# Side-chain requirements of a minibinder against a Bacillaceae antibiotic biosynthesis monooxygenase

A helical phenylalanine, surrounded by the aliphatic side chains of a binder helix, was the most distinctive residue of the site examined here. It belonged to the target, an antibiotic biosynthesis monooxygenase from Bacillaceae, which was paired with a 92-residue minibinder. All structures and binding effects described below were computed, and none was measured.

Target sequence: MIITTFRIAVPEENAVGFEQKFSNRSKLVDQAPGFISFKLLKTKTTAGLEYILLTEWESREDHENWVRSRAHSKIHEAKTHNPLPGGITEVFEIICN

Starting binder: SEDALDRLYELYQRIINDDSDKYFEKFAKQMQRMIDEDIEFSPYQMQLVAYLMTKVMPKPKNKKIKEKLIDLLVDFLDQNFGAPPSDDSKNQ

That phenylalanine, F18, formed a hydrophobic patch with target F6, I8, F22 and L53, which the binder's fourth helix covered with I70, L73, V74 and L77. Target E13, R25 and R70 made salt bridges with binder K66, D78 and D38, respectively. Each mutant was made from and compared with the reference, meaning the best design up to that point, and all changes refer to binder positions.

(1) It was through A50S+M57E+D71E that the starting binder was modified, and its predicted affinity fell sharply. Binder A50, M57 and D71 had rested on target F6, N14 and K21, respectively. The mutant could not be placed reliably, so its contacts were unknown. Polar groups at two formerly nonpolar contacts may have been costly to bury.

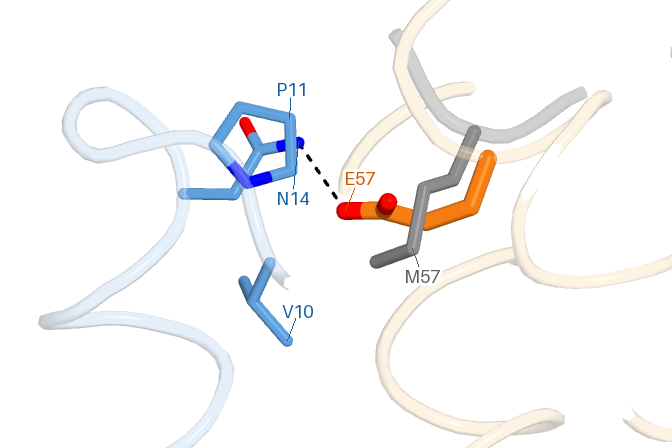
The M57E change near target V10, P11 and N14, with the old side chain in gray, the new one in orange and target residues in blue. The close-ups each come from a single predicted structure, whose polar contacts are dashed; the text goes by what most predictions agree on, which may be fewer bonds.

(2) With D78E, affinity for the target was expected to stay put. The aspartate had formed a salt bridge with target R25, whereas the longer glutamate lay against target F22 and R25 without one. Added packing and a new salt bridge between binder D71 and target K21 may have compensated. The change was not kept.

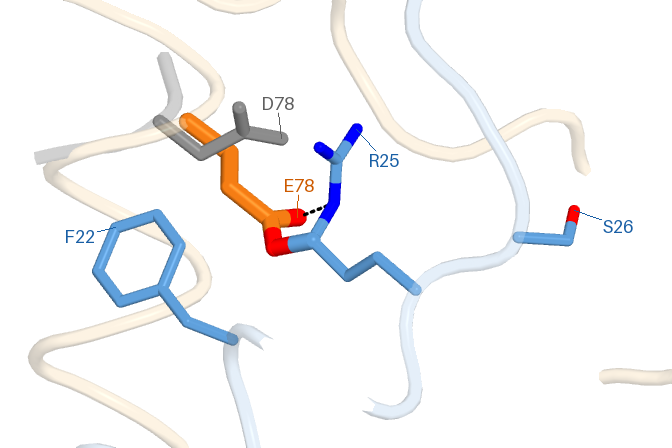
D78E beside target F22, R25 and S26.

(3) The net prediction for L48F+V74A+L77T was poorer binding. Binder V74 and L77 had both covered target F18 and F22, while binder L48 had met target L84. No dependable arrangement emerged for the mutant. The smaller alanine and the polar threonine plausibly left the aromatic patch underfilled, although L48F could have contributed.

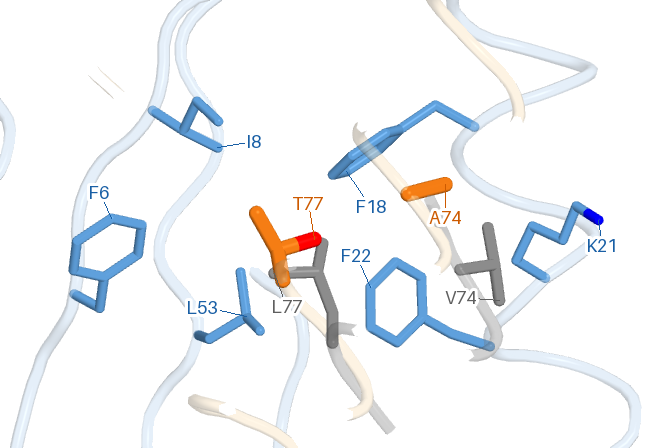
L77T and V74A with target F6, I8, F18, K21, F22 and L53.

(4) For the binder carrying Y51H+K66Y+N80I, modelled association was disfavored relative to the reference. The new tyrosine touched target P11 in place of the lysine's salt bridge to E13. The histidine kept target P85 and added I88, and the isoleucine leaned on target R70. The binder shifted, parting its T54 and M57 from target I8 and N14, which may have outweighed the gains.

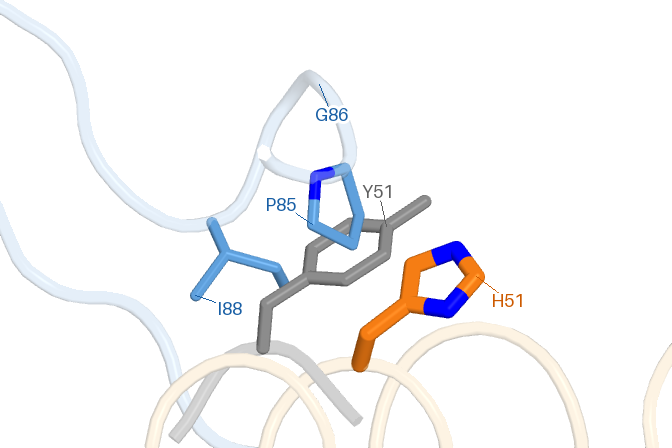
Y51H near target P85, G86 and I88, with the old binder laid onto the new pose.

(5) The binder was altered through K66H+L73Y+V74I, and its computed affinity dropped steeply. Binder K66 had paired with target E13, L73 had sat on target I8 and F18, and V74 on target F18, K21 and F22. The mutant's position was uncertain, but larger side chains, one bearing a hydroxyl, may have crowded this closely fitted surface.

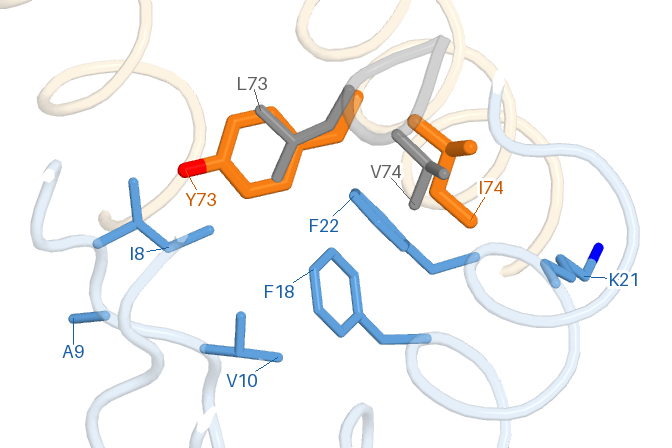
V74I and L73Y among target I8, F18, K21 and F22.

(6) In the case of S86E, affinity was predicted to hold steady. This loop residue exchanged contact with target Q31 for V29 and found no partner for its new charge. The starting design remained the reference.

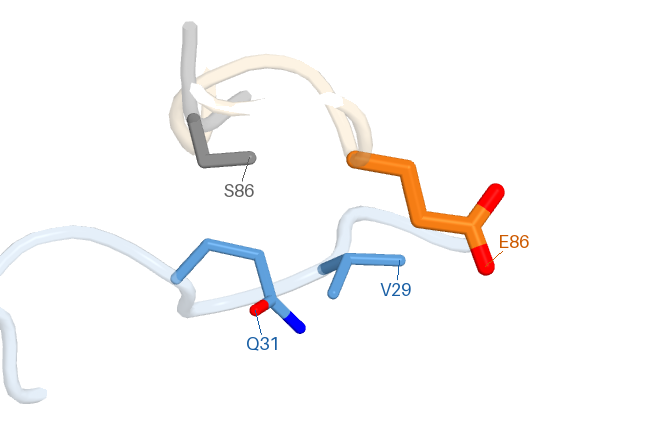
S86E near target V29 and Q31, with the old binder superposed on the new pose.

(7) The computed result of E40S was improved binding. The glutamate had lain against target R70 and H72, hydrogen-bonding to the latter, whereas the serine only grazed them. Lost contacts do not readily explain a gain, though the loop may have been relieved of a bulky, partly buried charge. Binder D71 also paired with target K21, but it had done so in mutants 2 and 6 without net benefit. This mutant became the reference.

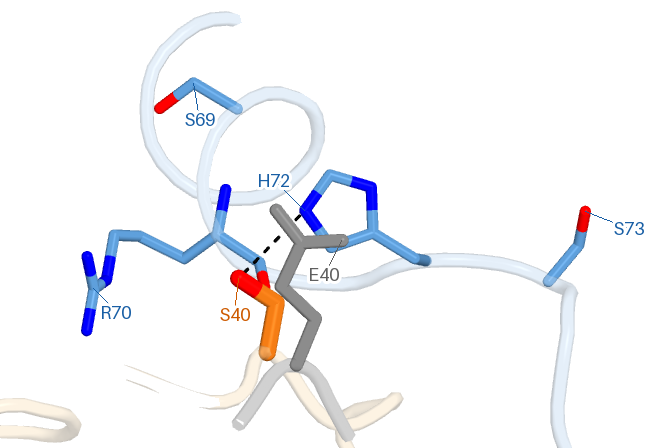
E40S beside target S69, R70, H72 and S73.

(8) For the binder bearing K66S+Q79E+P84M, predicted association was on par with the reference. Position 66 gave up its salt bridge to target E13, while position 79 gained one to target R70. The proline had nestled against target A32, F35, W57 and W66; in the shifted complex, methionine met target F6 and made a backbone hydrogen bond to T89. Gains and losses apparently balanced, and the changes were set aside.

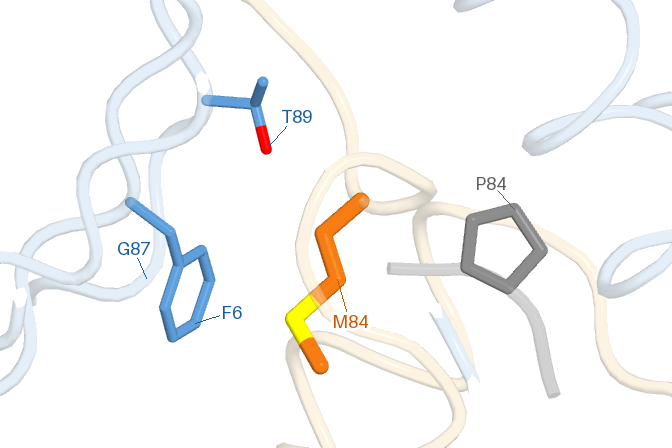
P84M near target F6, G87 and T89, with the old binder overlaid on the new pose.

(9) It was through F41L+P58S+L77F that the binder was changed, and its expected affinity fell greatly. Binder F41 had touched target I75, P58 had touched target P11 and E13, and L77 had been enclosed by target F6, I8, F18, F22 and L53. A rigid ring may not have fitted the leucine's space, but there was no trustworthy model of the mutant complex to confirm this.

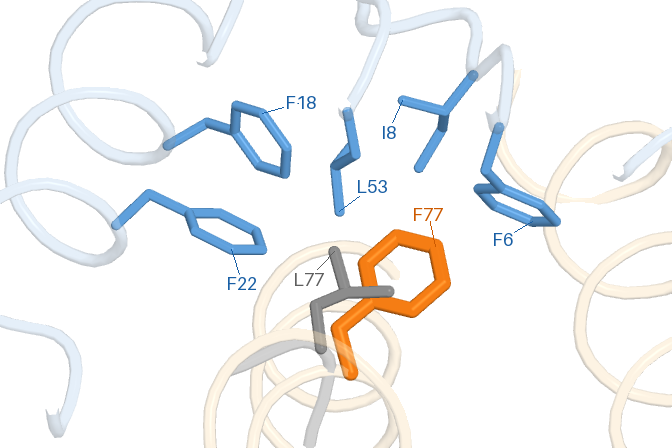
L77F among target F6, I8, F18, F22 and L53.

(10) Given Y44F+V74T+D88E, affinity was expected to decrease markedly. Binder Y44 had only brushed target N82, and binder D88 had lacked a stable partner. Although the mutant could not be positioned with confidence, V74T was the likeliest cause, since it replaced a methyl with a hydroxyl at a position facing target F18 and F22.

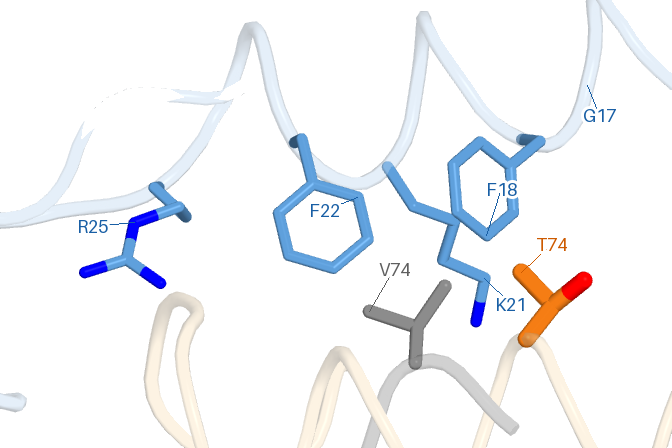
V74T with target G17, F18, K21, F22 and R25.

(11) On balance, D38R+Y51V+F81V left predicted binding unaffected. The charge reversal at position 38 removed a salt bridge to target R70, and the binder moved. Its V51 met target L84, while position 81 traded target F6 and L53 for V29, F38 and T55. This new packing may have offset the lost ion pair. The reference was unchanged.

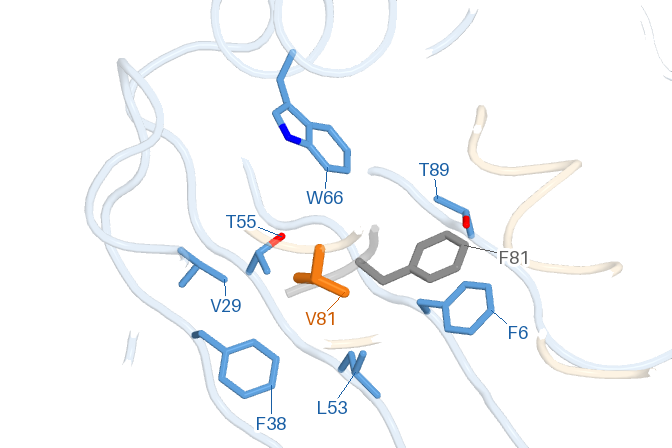
F81V among target F6, V29, F38, L53 and T55.

(12) For the binder carrying S42P+F81L+P84M, modelled association was favored over the reference. In a shifted complex, position 81 left target F6, kept L53, and gained V29, F38 and a backbone hydrogen bond to W66. Binder M84 took over target F6, while binder P42 scarcely reached target I75. Binder D75 and D78 added polar bonds to target K21 and S26. Because P84M had brought no net gain in mutant 8, the leucine and methionine may have worked together, though neither was tested alone. All three changes were carried forward.

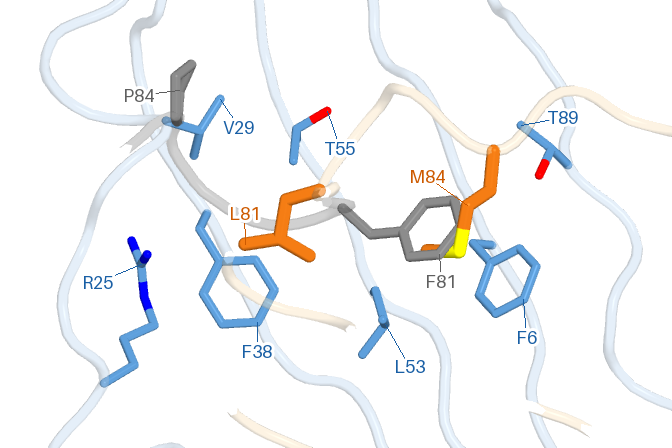
F81L and P84M with target F6, V29, F38, L53 and T89.

(13) The binder was modified through T54H+P58F+A83L, and its predicted affinity fell. Each larger residue kept its old partner and added to it: H54 bonded to the backbone of target A9, F58 reached target V10 and N14, and L83 reached target V67 and T89. The binder was displaced, however, and its Q47, M57 and I70 lost target F6, N14 and G17, respectively. Local bulk seemed to come at the expense of overall fit.

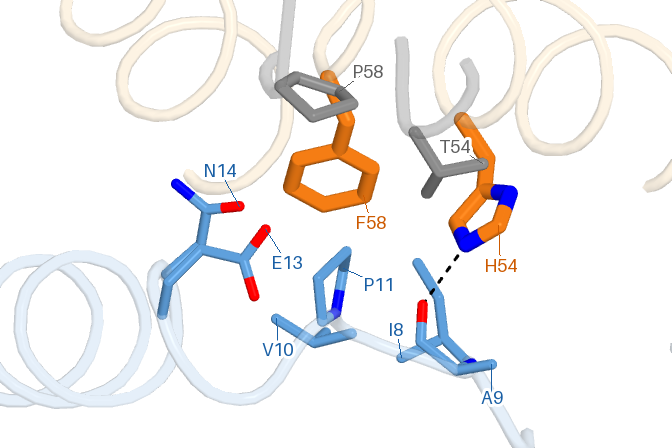
P58F and T54H along target I8, A9, V10, P11, E13 and N14.

(14) With K66S alone, affinity was predicted to stay level. The salt bridge to target E13 disappeared, and the serine barely reached target N14. The pair therefore seemed to contribute little, as is common for ion pairs exposed to water. The lysine was retained.

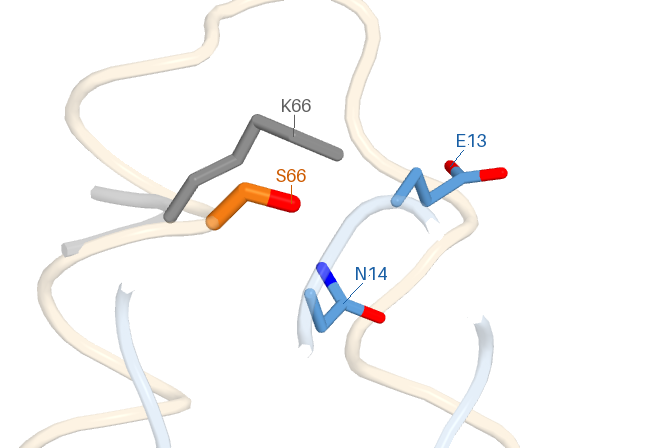
K66S beside target E13 and N14.

(15) The overall prediction for Q79E was essentially unchanged binding. The glutamate preserved the glutamine's backbone hydrogen bond to target R70, adding a salt bridge to it and contact with target L28. The cost of desolvating the charges may have cancelled their attraction, and the change was not adopted.

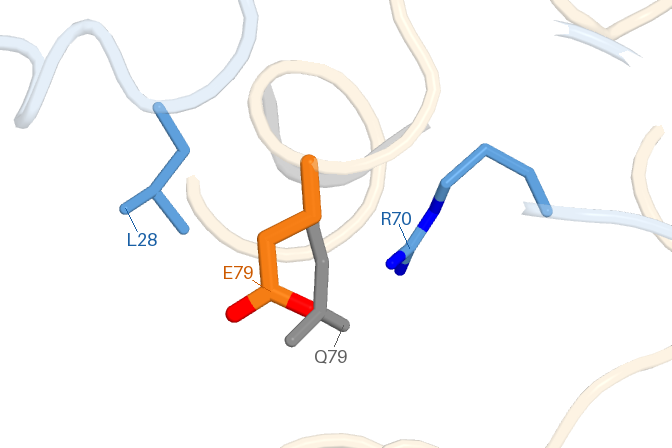
Q79E with target L28 and R70.

(16) For the binder bearing M57L+P58G+L81E, computed association was strongly disfavored relative to the reference. Binder E81 formed a salt bridge with target R25, but it lost the leucine's contact with target L53 and put a carboxylate against V29 and F38. Burying that charge was a likely penalty. The glycine also loosened contact with target P11 and may have made the loop more mobile, although binder L57 now reached that proline.

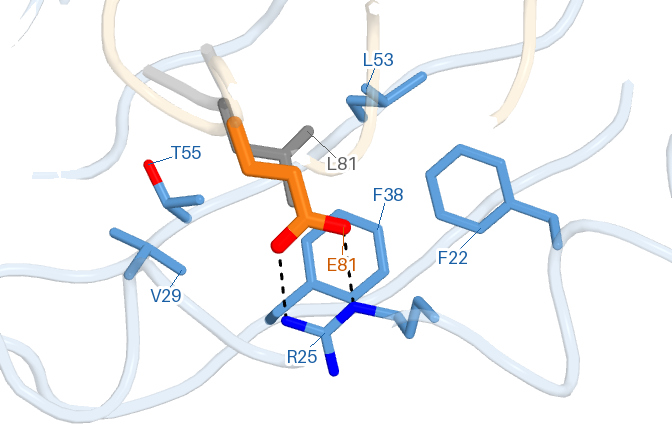
L81E among target F22, R25, V29, F38, L53 and T55.

(17) It was through N80D that the binder was altered, and its modelled affinity held steady. A hydrogen bond to target R70 became a salt bridge, while binder A83 gained target W66 and binder Q47 lost target F6. As with Q79E, extra charge beside this arginine brought no evident advantage, and the reference stood.

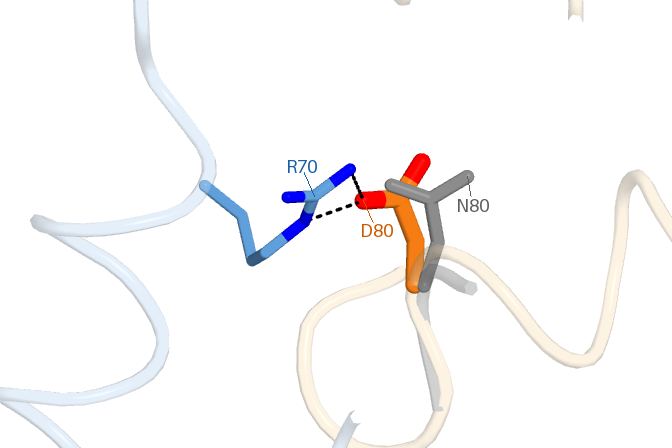
N80D next to target R70.

(18) In the case of D6E+Y44I+P85A, affinity was expected to increase. Binder E6, in the first helix, formed a salt bridge with target K79 that the shorter aspartate had not made. Position 44 relinquished target E77. Position 85 moved from target H76 to T89 and made a backbone hydrogen bond to target H63, perhaps because replacing proline freed the main chain. Binder S40, F41 and P42 also settled against target R70 and A71. The contributions could not be separated, and all three changes entered the reference.

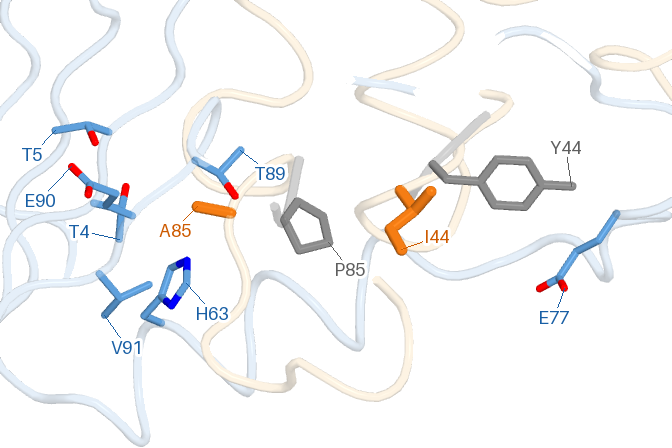
P85A and Y44I with target H63, E77, T89 and V91.

(19) The net prediction for D3E+Y9R+V74L was weaker binding. Binder positions 3 and 9 had at most marginal contacts before and after. The leucine met target F18, K21 and F22 as the valine had, but binder I70 lost target F18, P58 lost target P11, and F41 lost its backbone bond to target R70. The larger residue may have wedged the fourth helix outward.

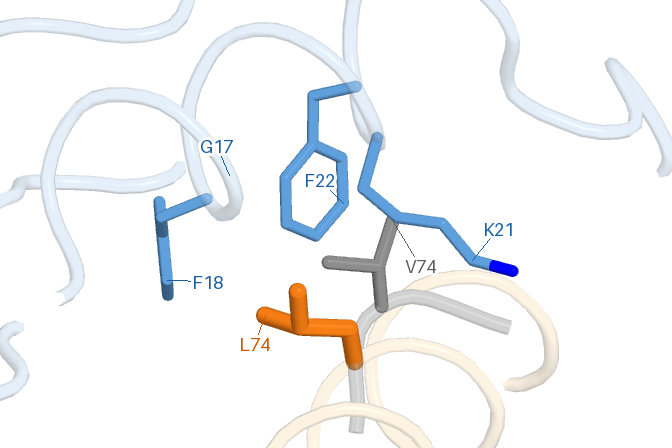
V74L with target G17, F18, K21 and F22.

The best design overall was mutant 18, which carried D6E+E40S+S42P+Y44I+F81L+P84M+P85A. It was predicted to bind far better than the starting design, and its interface was modelled with confidence.

Final binder: SEDALERLYELYQRIINDDSDKYFEKFAKQMQRMIDEDISFPPIQMQLVAYLMTKVMPKPKNKKIKEKLIDLLVDFLDQNLGAMASDDSKNQ

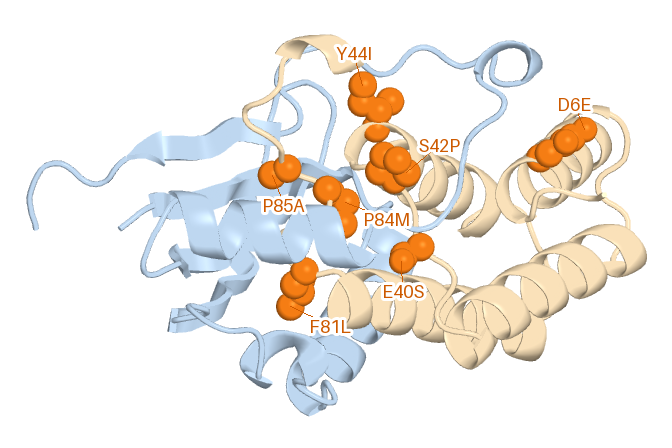
The whole final complex, with the target in pale blue, the binder in pale orange and side chains that differ from the start as orange spheres.

Taken together, the predictions favored a closely fitted aliphatic face over target F18 and its neighbors, supplied by binder I70, L73, V74 and L77. Every mutant that altered position 73, 74 or 77 fared worse, whether the replacement was smaller, larger or more polar. So did those that altered binder M57 or P58, near target N14 and P11, although none of these positions was changed alone.

Predicted gains came with changes mostly in and beside the binder's loops. The favored residues were a small serine at 40, leucine at 81 against target V29, F38 and L53, methionine at 84 on target F6, and alanine at 85 with its backbone bonded to target H63, accompanied by a helical glutamate at 6 reaching target K79. Only the serine's benefit was isolated. Salt bridges seemed less decisive, since removing the one to target E13 or adding one to target R70 made little difference. The predictions argued against charge or hydroxyl groups on the hydrophobic patch, and against added bulk that won local contacts while unseating the rest of the binder.